The surface we are looking at belongs to the START domain-containing coenzyme Q-binding protein COQ10 from Agaricomycetes. The binder covers one side of a helix and the neighbouring strands and loops, a largely hydrophobic patch with lysines along its edge.

Here is the target: MSSGPPTPDSKSGWTLSTSQIIDAPVEKVWETLLDFPSYPEWNPFVRKQLVKDKSGRLADPQVISQGAVLDMTTHIPHTMDDTAKPTKAAATVTIVDNENHRVSWKYKFAFNWLLKSVRWQTVTATEDGKAKYESVETFTGLLVGATKSAVGDNLQKAFIAMGEALKARAEESS

And here is our starting design, a 67-residue minibinder: NKVAYYRFLIAIVRILIRFIKKRIEENDDDDDDDEKEDDENLDDWLNLMNDQLEEKEEEEEKKEEEQ

The predicted pose of the binder on its target:
Amino acid sequence: MSSGPPTPDSKSGWTLSTSQIIDAPVEKVWETLLDFPSYPEWNPFVRKQLVKDKSGRLADPQVISQGAVLDMTTHIPHTMDDTAKPTKAAATVTIVDNENHRVSWKYKFAFNWLLKSVRWQTVTATEDGKAKYESVETFTGLLVGATKSAVGDNLQKAFIAMGEALKARAEESS
Amino acid sequence: NKVAYYRFLIAIVRILIRFIKKRIEENDDDDDDDEKEDDENLDDWLNLMNDQLEEKEEEEEKKEEEQ
Repeated sequence: MSSGPPTPDSKSGWTLSTSQIIDAPVEKVWETLLDFPSYPEWNPFVRKQLVKDKSGRLADPQVISQGAVLDMTTHIPHTMDDTAKPTKAAATVTIVDNENHRVSWKYKFAFNWLLKSVRWQTVTATEDGKAKYESVETFTGLLVGATKSAVGDNLQKAFIAMGEALKARAEESS
Repeated sequence: NKVAYYRFLIAIVRILIRFIKKRIEENDDDDDDDEKEDDENLDDWLNLMNDQLEEKEEEEEKKEEEQ
């Protein structure tokens, strides 16, 4: 029913976002975004992203679906240097909308009341035939203030770096 | 000292969550859907937060010494 990321409630949470205009078709950007096995080649933030089914087994093929688990290896601050200490995270996929090029998943940090976040990524067509990539993540819970203070700047930079790298990757092949 | 406050808060959170999880295991009760990975997220996230807060404190100390 709604088109695009939800509007965050600034009273109860912290929202972090980035966007990029990418000179490539929406379908190309979407395919690049969902090609998780290729992430180590280009993504300085999410160095590895694996799809697991509900039983914890690696999906074959590596195609995202609702209810799947995403195992992530991330760098915060972002870097292509894999000797850096990673931050591991797992998310549960809530929405996969291939028709409208939208995907969403949630992270739970022990309990939702303690810390929870929801990330949306969308790709929409622009009037001139390019694509607009957006990434939005909203954190809620008791640890929001501590999270923002500790990692907020570096996480924002990592979001931006991922968007820039996606832009570069999607624009490479004509 | 904001950094010291958040590091103390993180330590308390680790203790409380370990206690709460021990009590949940004794009851063998599921509080929602069958998501398995949630417990591991917290430890990695708290480690990241601690590391970043420590680095910020070190950067502030260096700036003060350069004056």

The binder has two helices. The first lies against target F111, L114 and L143 and reaches S149. The second runs from target K108, past F109 and T147, to I76 and N154. All the structures and binding outcomes we will see are computed, and none has been measured. Substitutions are always in the binder, and each mutant is built from the best design so far.

## Position 42

We begin with L42->R, in the second helix. What it does to predicted binding, relative to the starting design, is improve it. The leucine rests on target F109, A110 and L114. Arginine keeps the first two, loses L114 and lies against K108, putting two positive charges close together, which hardly explains a gain. But the whole pose also shifts. In the first helix, Y6 leaves the target, Y5 hydrogen-bonds to target S149, and L9 settles on target A146. The benefit may come from that new seating. We carry R42 forward.

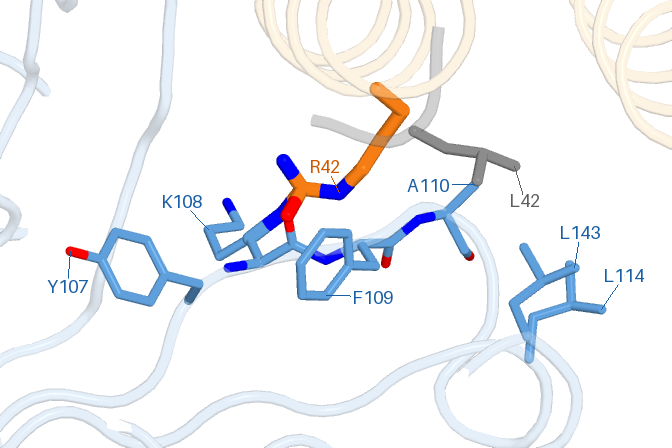
L42->R near target K108, F109, A110 and L114, with the old side chain gray, the new one orange and target residues blue. Each close-up shows one of several predicted models, with close polar atoms joined by dashes; the description keeps to bonds found in a majority of the models.

## Positions 39, 44 and 52

Now take D39->H, D44->N and Q52->H together. The predicted outcome for engagement of the target is a loss. Position 39 has no lasting contact either way. N44 keeps the hydrogen bond to the backbone of target K88 but stops packing on T87 and K88. H52 preserves the glutamine's hydrogen bonds to target N154 and the I76 backbone, and adds packing on both. Two negative charges also disappear, and we cannot separate these effects here.

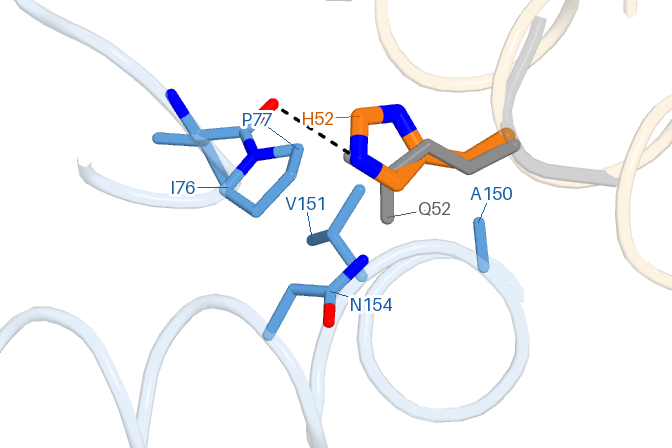
Q52->H beside target I76, V151 and N154.

## Positions 42, 45 and 52

This mutant combines R42->F, W45->F and Q52->H. On this prediction, it would bind more strongly. F42 removes the positive charge beside target K108 and nestles among F109, A110, F111, L114 and L143, a natural setting for an aromatic ring. F45 keeps the tryptophan's contacts with target F109, L115 and T147, giving up V151. H52 retains both hydrogen bonds and packs on target I76, A150 and V151. Better hydrophobic filling is a plausible explanation, though the credit belongs to the set. We keep all three, and this becomes the best design so far.

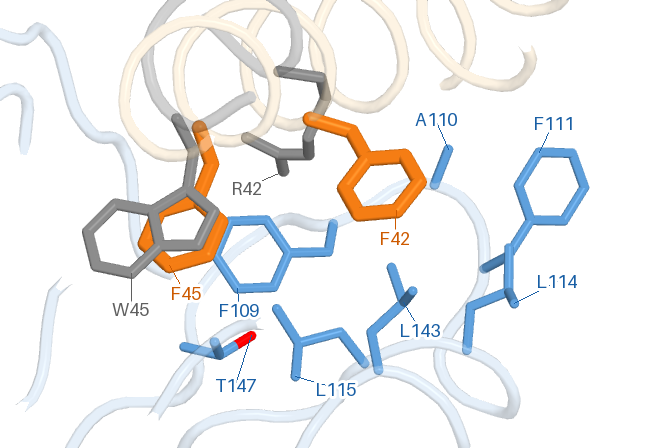
W45->F and R42->F among target F109, F111, L114, L115, L143 and T147.

## Positions 9, 16 and 45

Next come L9->F, L16->Y and F45->M. What they do to modelled binding is reduce it drastically, leaving no reliable pose to inspect. Beforehand, L9 sits on target A146, L16 on L143, and F45 on F109, L115 and T147. Larger rings may crowd the first helix, or flexible methionine may fill the phenylalanine's place poorly, but both are conjecture.

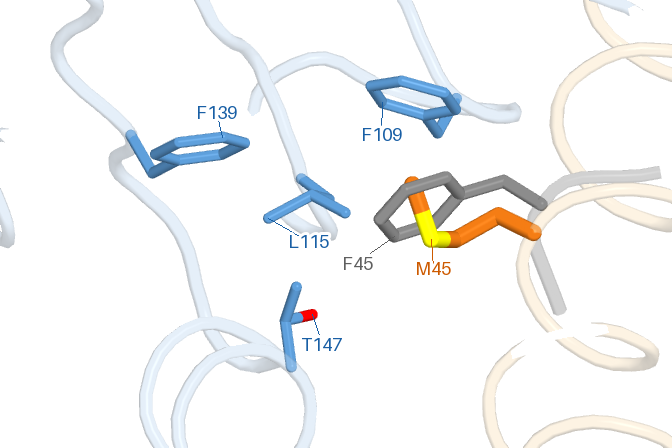
F45->M with target F109, L115, F139 and T147.

## Positions 25, 38 and 41

For E25->K, D38->L and N41->T, the computed outcome is a large loss. Position 25 stays out of steady contact. L38 touches target A110 and F111 but cannot make the aspartate's salt bridge to K108. T41 lies against target K88 and A89, without the asparagine's hydrogen bonds to the backbone of A90 and K108. The first helix also reverts to its starting contacts: Y6 returns to the target, while Y5 and L9 let go.

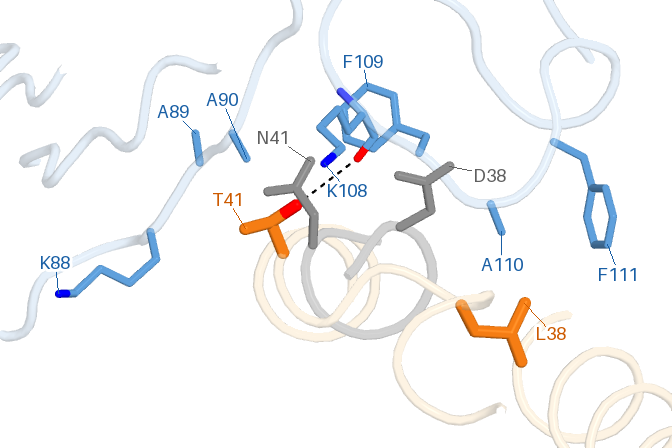
N41->T and D38->L near target A89, A90, K108 and A110.

## Positions 36, 44 and 65

On this prediction, K36->Y, D44->N and E65->A would make binding much weaker. Positions 36 and 65 have no persistent target contact before or after. D44 only grazes target T87 and K88 in the best design so far, and N44 actually gains a hydrogen bond to the K88 backbone. Y6 again takes over from Y5 and L9, but the local contacts leave the loss unexplained.

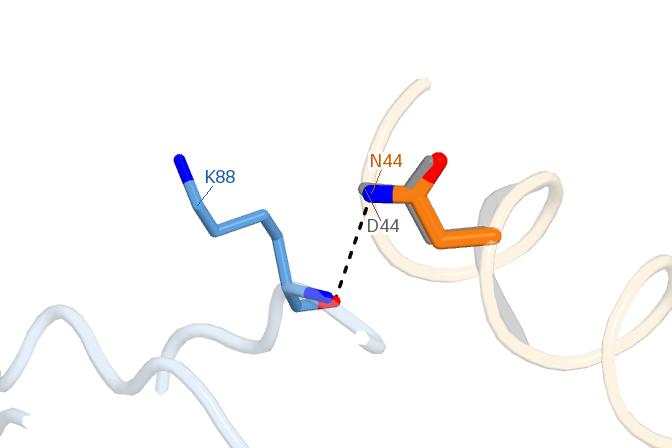
D44->N beside target K88.

## Position 39

What D39->H alone does to predicted binding is essentially nothing. The aspartate just brushes target A110, whereas histidine packs on A110 and F111, and binder F42 picks up target L115. Extra contacts, then, need not bring a predicted gain. We stay with D39.

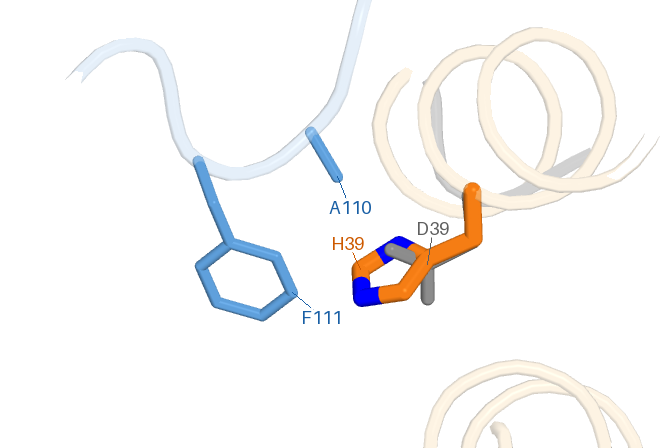
D39->H near target A110 and F111.

## Position 37

The modelled outcome of E37->V is a steep loss. The glutamate forms a salt bridge with target K52 and lies against K108, although it is also near the negative D71. Valine, short and uncharged, holds none of these contacts. The pose shifts, and Y6 replaces Y5 and L9 on the target. I infer that the attraction to lysine outweighs the repulsion and helps hold the binder in place.

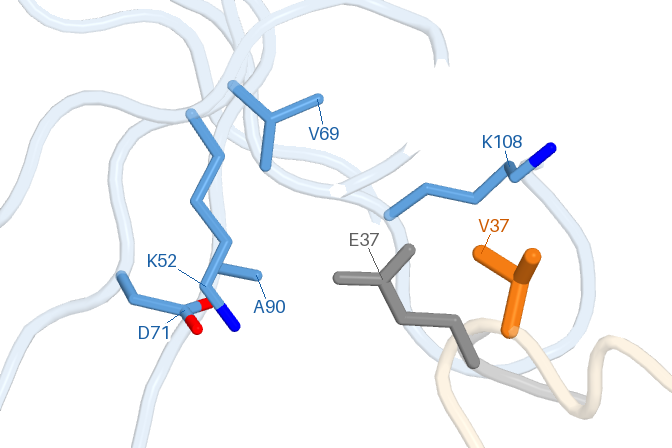
E37->V with target K52, D71 and K108.

## Position 41

By itself, N41->T is predicted to make binding far weaker. Asparagine's amide can both donate and accept hydrogen bonds, and here the residue bonds to the backbone of target A90 and K108. Threonine packs on target A89 and F109 but makes neither bond, probably because its shorter, branched side chain cannot span the gap. The first helix falls back on Y6 as well.

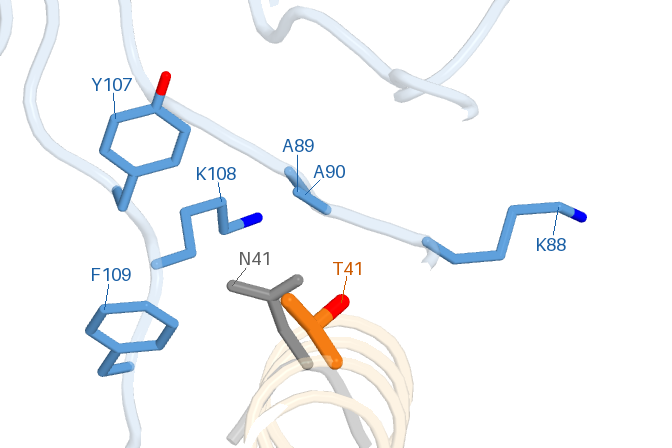
N41->T among target A89, A90, K108 and F109.

## Position 5

Over in the first helix, Y5->H does essentially nothing to computed binding. Tyrosine both packs on target S149 and hydrogen-bonds to it. Histidine keeps the bond and drops the packing, suggesting that a smaller polar ring is enough here. Y5 stays.

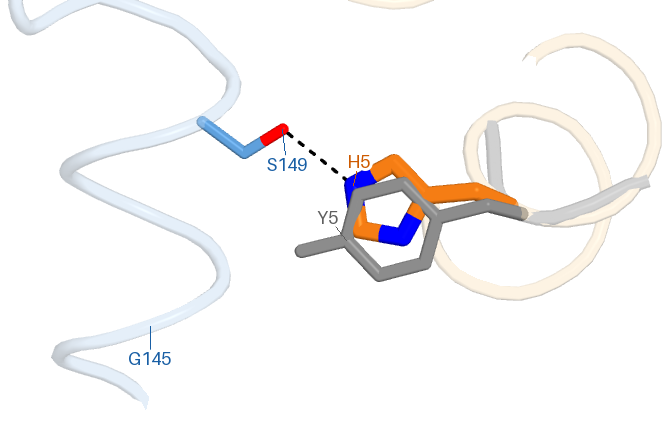
Y5->H near target G145 and S149.

## Positions 38, 41 and 44

With D38->L, N41->T and D44->N together, the predicted outcome is a heavy loss. L38 rests on target K108, F109 and A110, but the salt bridge is gone. T41 touches target K108 without the backbone hydrogen bonds, N44 scarcely meets target K88, and the first helix switches to Y6. Greasy contact apparently does not compensate for the missing polar links, although N41->T alone already costs a great deal.

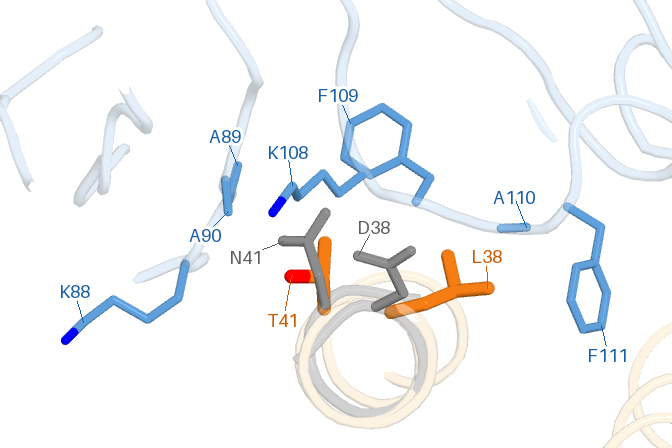
N41->T and D38->L with target A90, K108, F109 and A110.

## Positions 45, 53 and 56

On this prediction, F45->H, L53->E and K56->R would weaken binding severely, and no trustworthy pose emerges. Histidine brings polarity to the site by target F109 and L115. Glutamate puts a charge where leucine covers target A150. Arginine keeps the charge of a lysine that pairs with target D153, but changes its shape. The first two look chemically less suitable, yet none is tested alone.

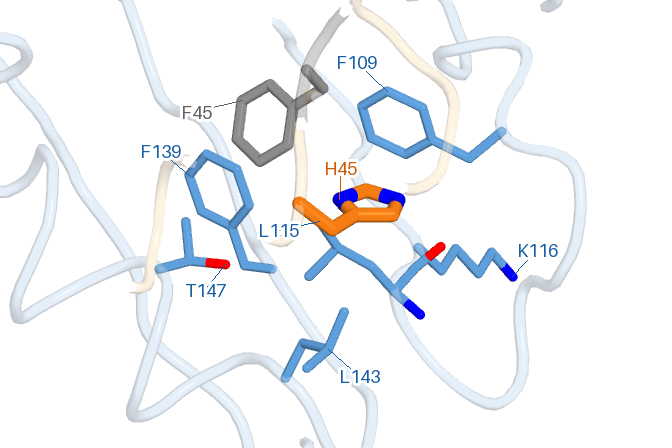
F45->H near target F109, L115 and T147, with the mutant laid onto the earlier design's pose.

## Position 38

What D38->L alone does to predicted binding is reduce it sharply. Leucine still touches target K108, but loses both the salt bridge and the contact with A110, and Y6 once more displaces Y5 and L9. Since the two side chains have similar branching, the missing carboxylate is the likely cause.

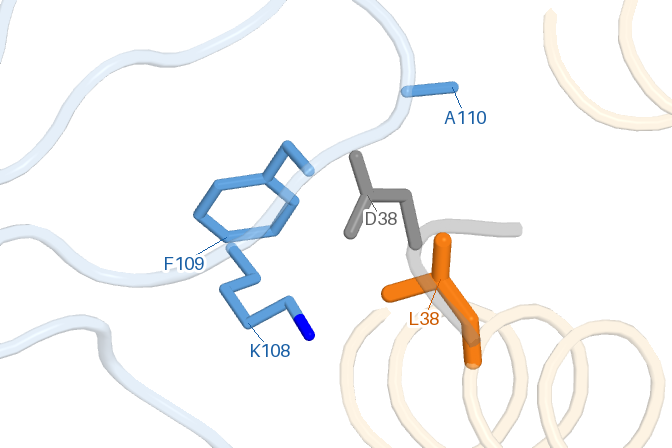
D38->L beside target K108, F109 and A110.

## Position 44

The computed outcome of D44->N on its own is a large loss. The aspartate hardly touches target T87 and K88, while asparagine hydrogen-bonds to the K88 backbone. Binder Y5 and L9 detach, and Y6 and V13 make contact. The contacts at position 44 do not explain this result. Perhaps a negative charge helps at longer range near the target's lysines, which would fit the predicted loss in every mutant carrying N44.

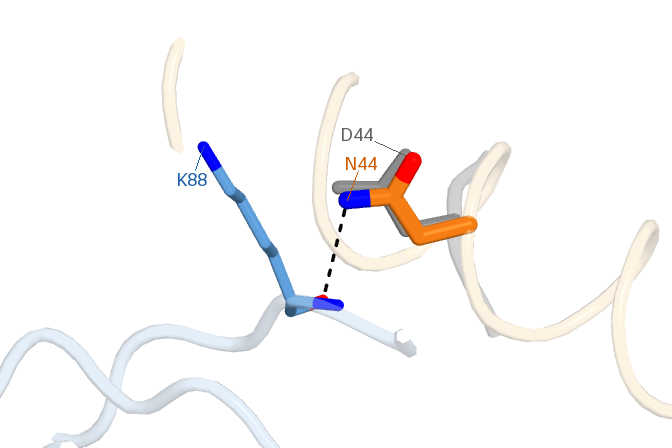
D44->N next to target K88.

## Positions 9, 38 and 56

L9->V, D38->E and K56->V are expected to make binding much weaker, with no dependable pose. V9 shortens the side chain that reaches target A146. E38 keeps its charge but lengthens the partner of target K108. V56 removes the charge that pairs with target D153, and valine is also a poorer helix former. We cannot tell which matters most.

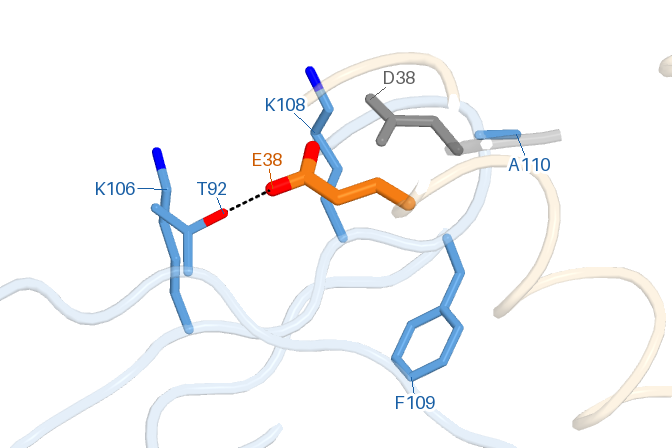
D38->E near target K106, K108 and A110.

## Positions 41, 45 and 52

Here N41->T accompanies F45->W and H52->Q, which restore two starting residues. What this mutant does to modelled binding is reduce it greatly. W45 regains target V151, and Q52 keeps the hydrogen bonds to target I76 and N154 with less packing. T41 touches only target A89, its backbone bonds lost, and the first helix returns to Y6. Because N41->T could account for this alone, we learn little about the two reversions.

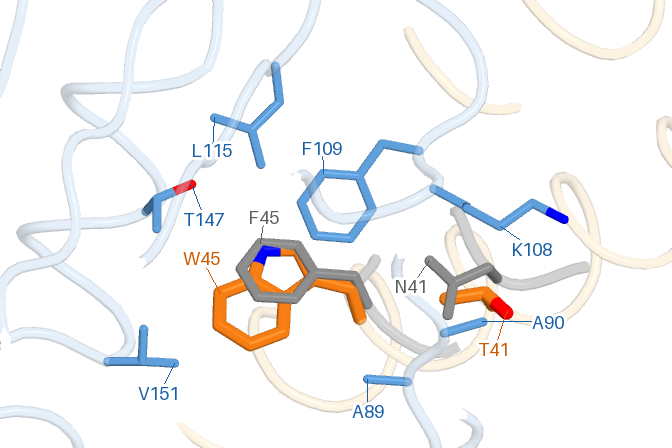
F45->W and N41->T with target A89, A90, F109, L115 and V151.

## Position 19

The predicted outcome of F19->M is no real change. Phenylalanine in the first helix lies against target F111, while methionine finds no steady contact. That ring contact seems dispensable, perhaps because binder I20, R23 and F42 also cover F111. We retain F19.

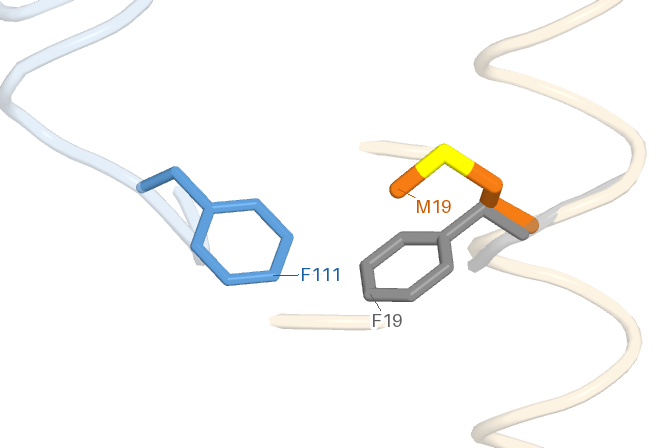
F19->M beside target F111.

## The resulting design

The best design overall is the third mutant, predicted to bind far better than the start, with a confidently modelled interface. Its net substitutions are L42->F, W45->F and Q52->H.

Here is its sequence: NKVAYYRFLIAIVRILIRFIKKRIEENDDDDDDDEKEDDENFDDFLNLMNDHLEEKEEEEEKKEEEQ

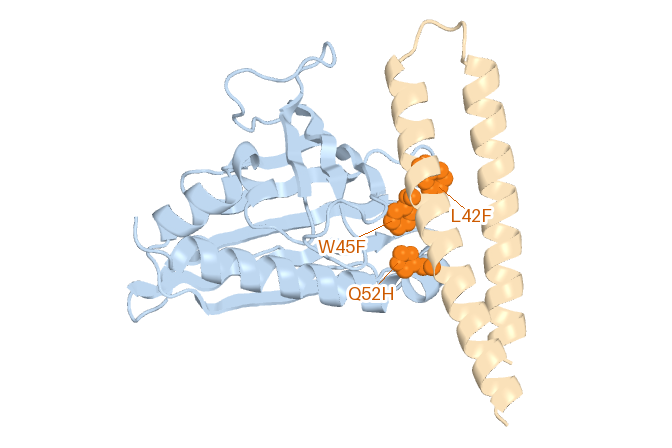
The whole final complex, with the target pale blue, the binder pale orange and side chains that differ from the start as orange spheres.

So what does this target want? The predictions favor a hydrophobic centre, with binder F42 and F45 covering target F109, L114, L115 and L143, supported by L48, M49 and L53. Beside them, binder H52 combines packing with hydrogen bonds to target I76 and N154. The evidence for F42, F45 and H52 is collective.

The clearest individual preferences are polar: acidic side chains at binder 37 and 38 for target K52 and K108, asparagine at 41 for the backbone of target A90 and K108, and aspartate at 44, for less certain reasons. Binder D51 and K56 add salt bridges to target K85 and D153, though neither is tested alone. Positions 5, 19 and 39 tolerate the substitutions tried.

The predictions also favor seating the first helix through Y5 and L9, since a return to Y6 accompanies many large losses, although it may be a symptom rather than a cause. Above all, they argue against neutralising those acidic residues or giving up the hydrogen bonds of N41, even when the replacement makes new contacts.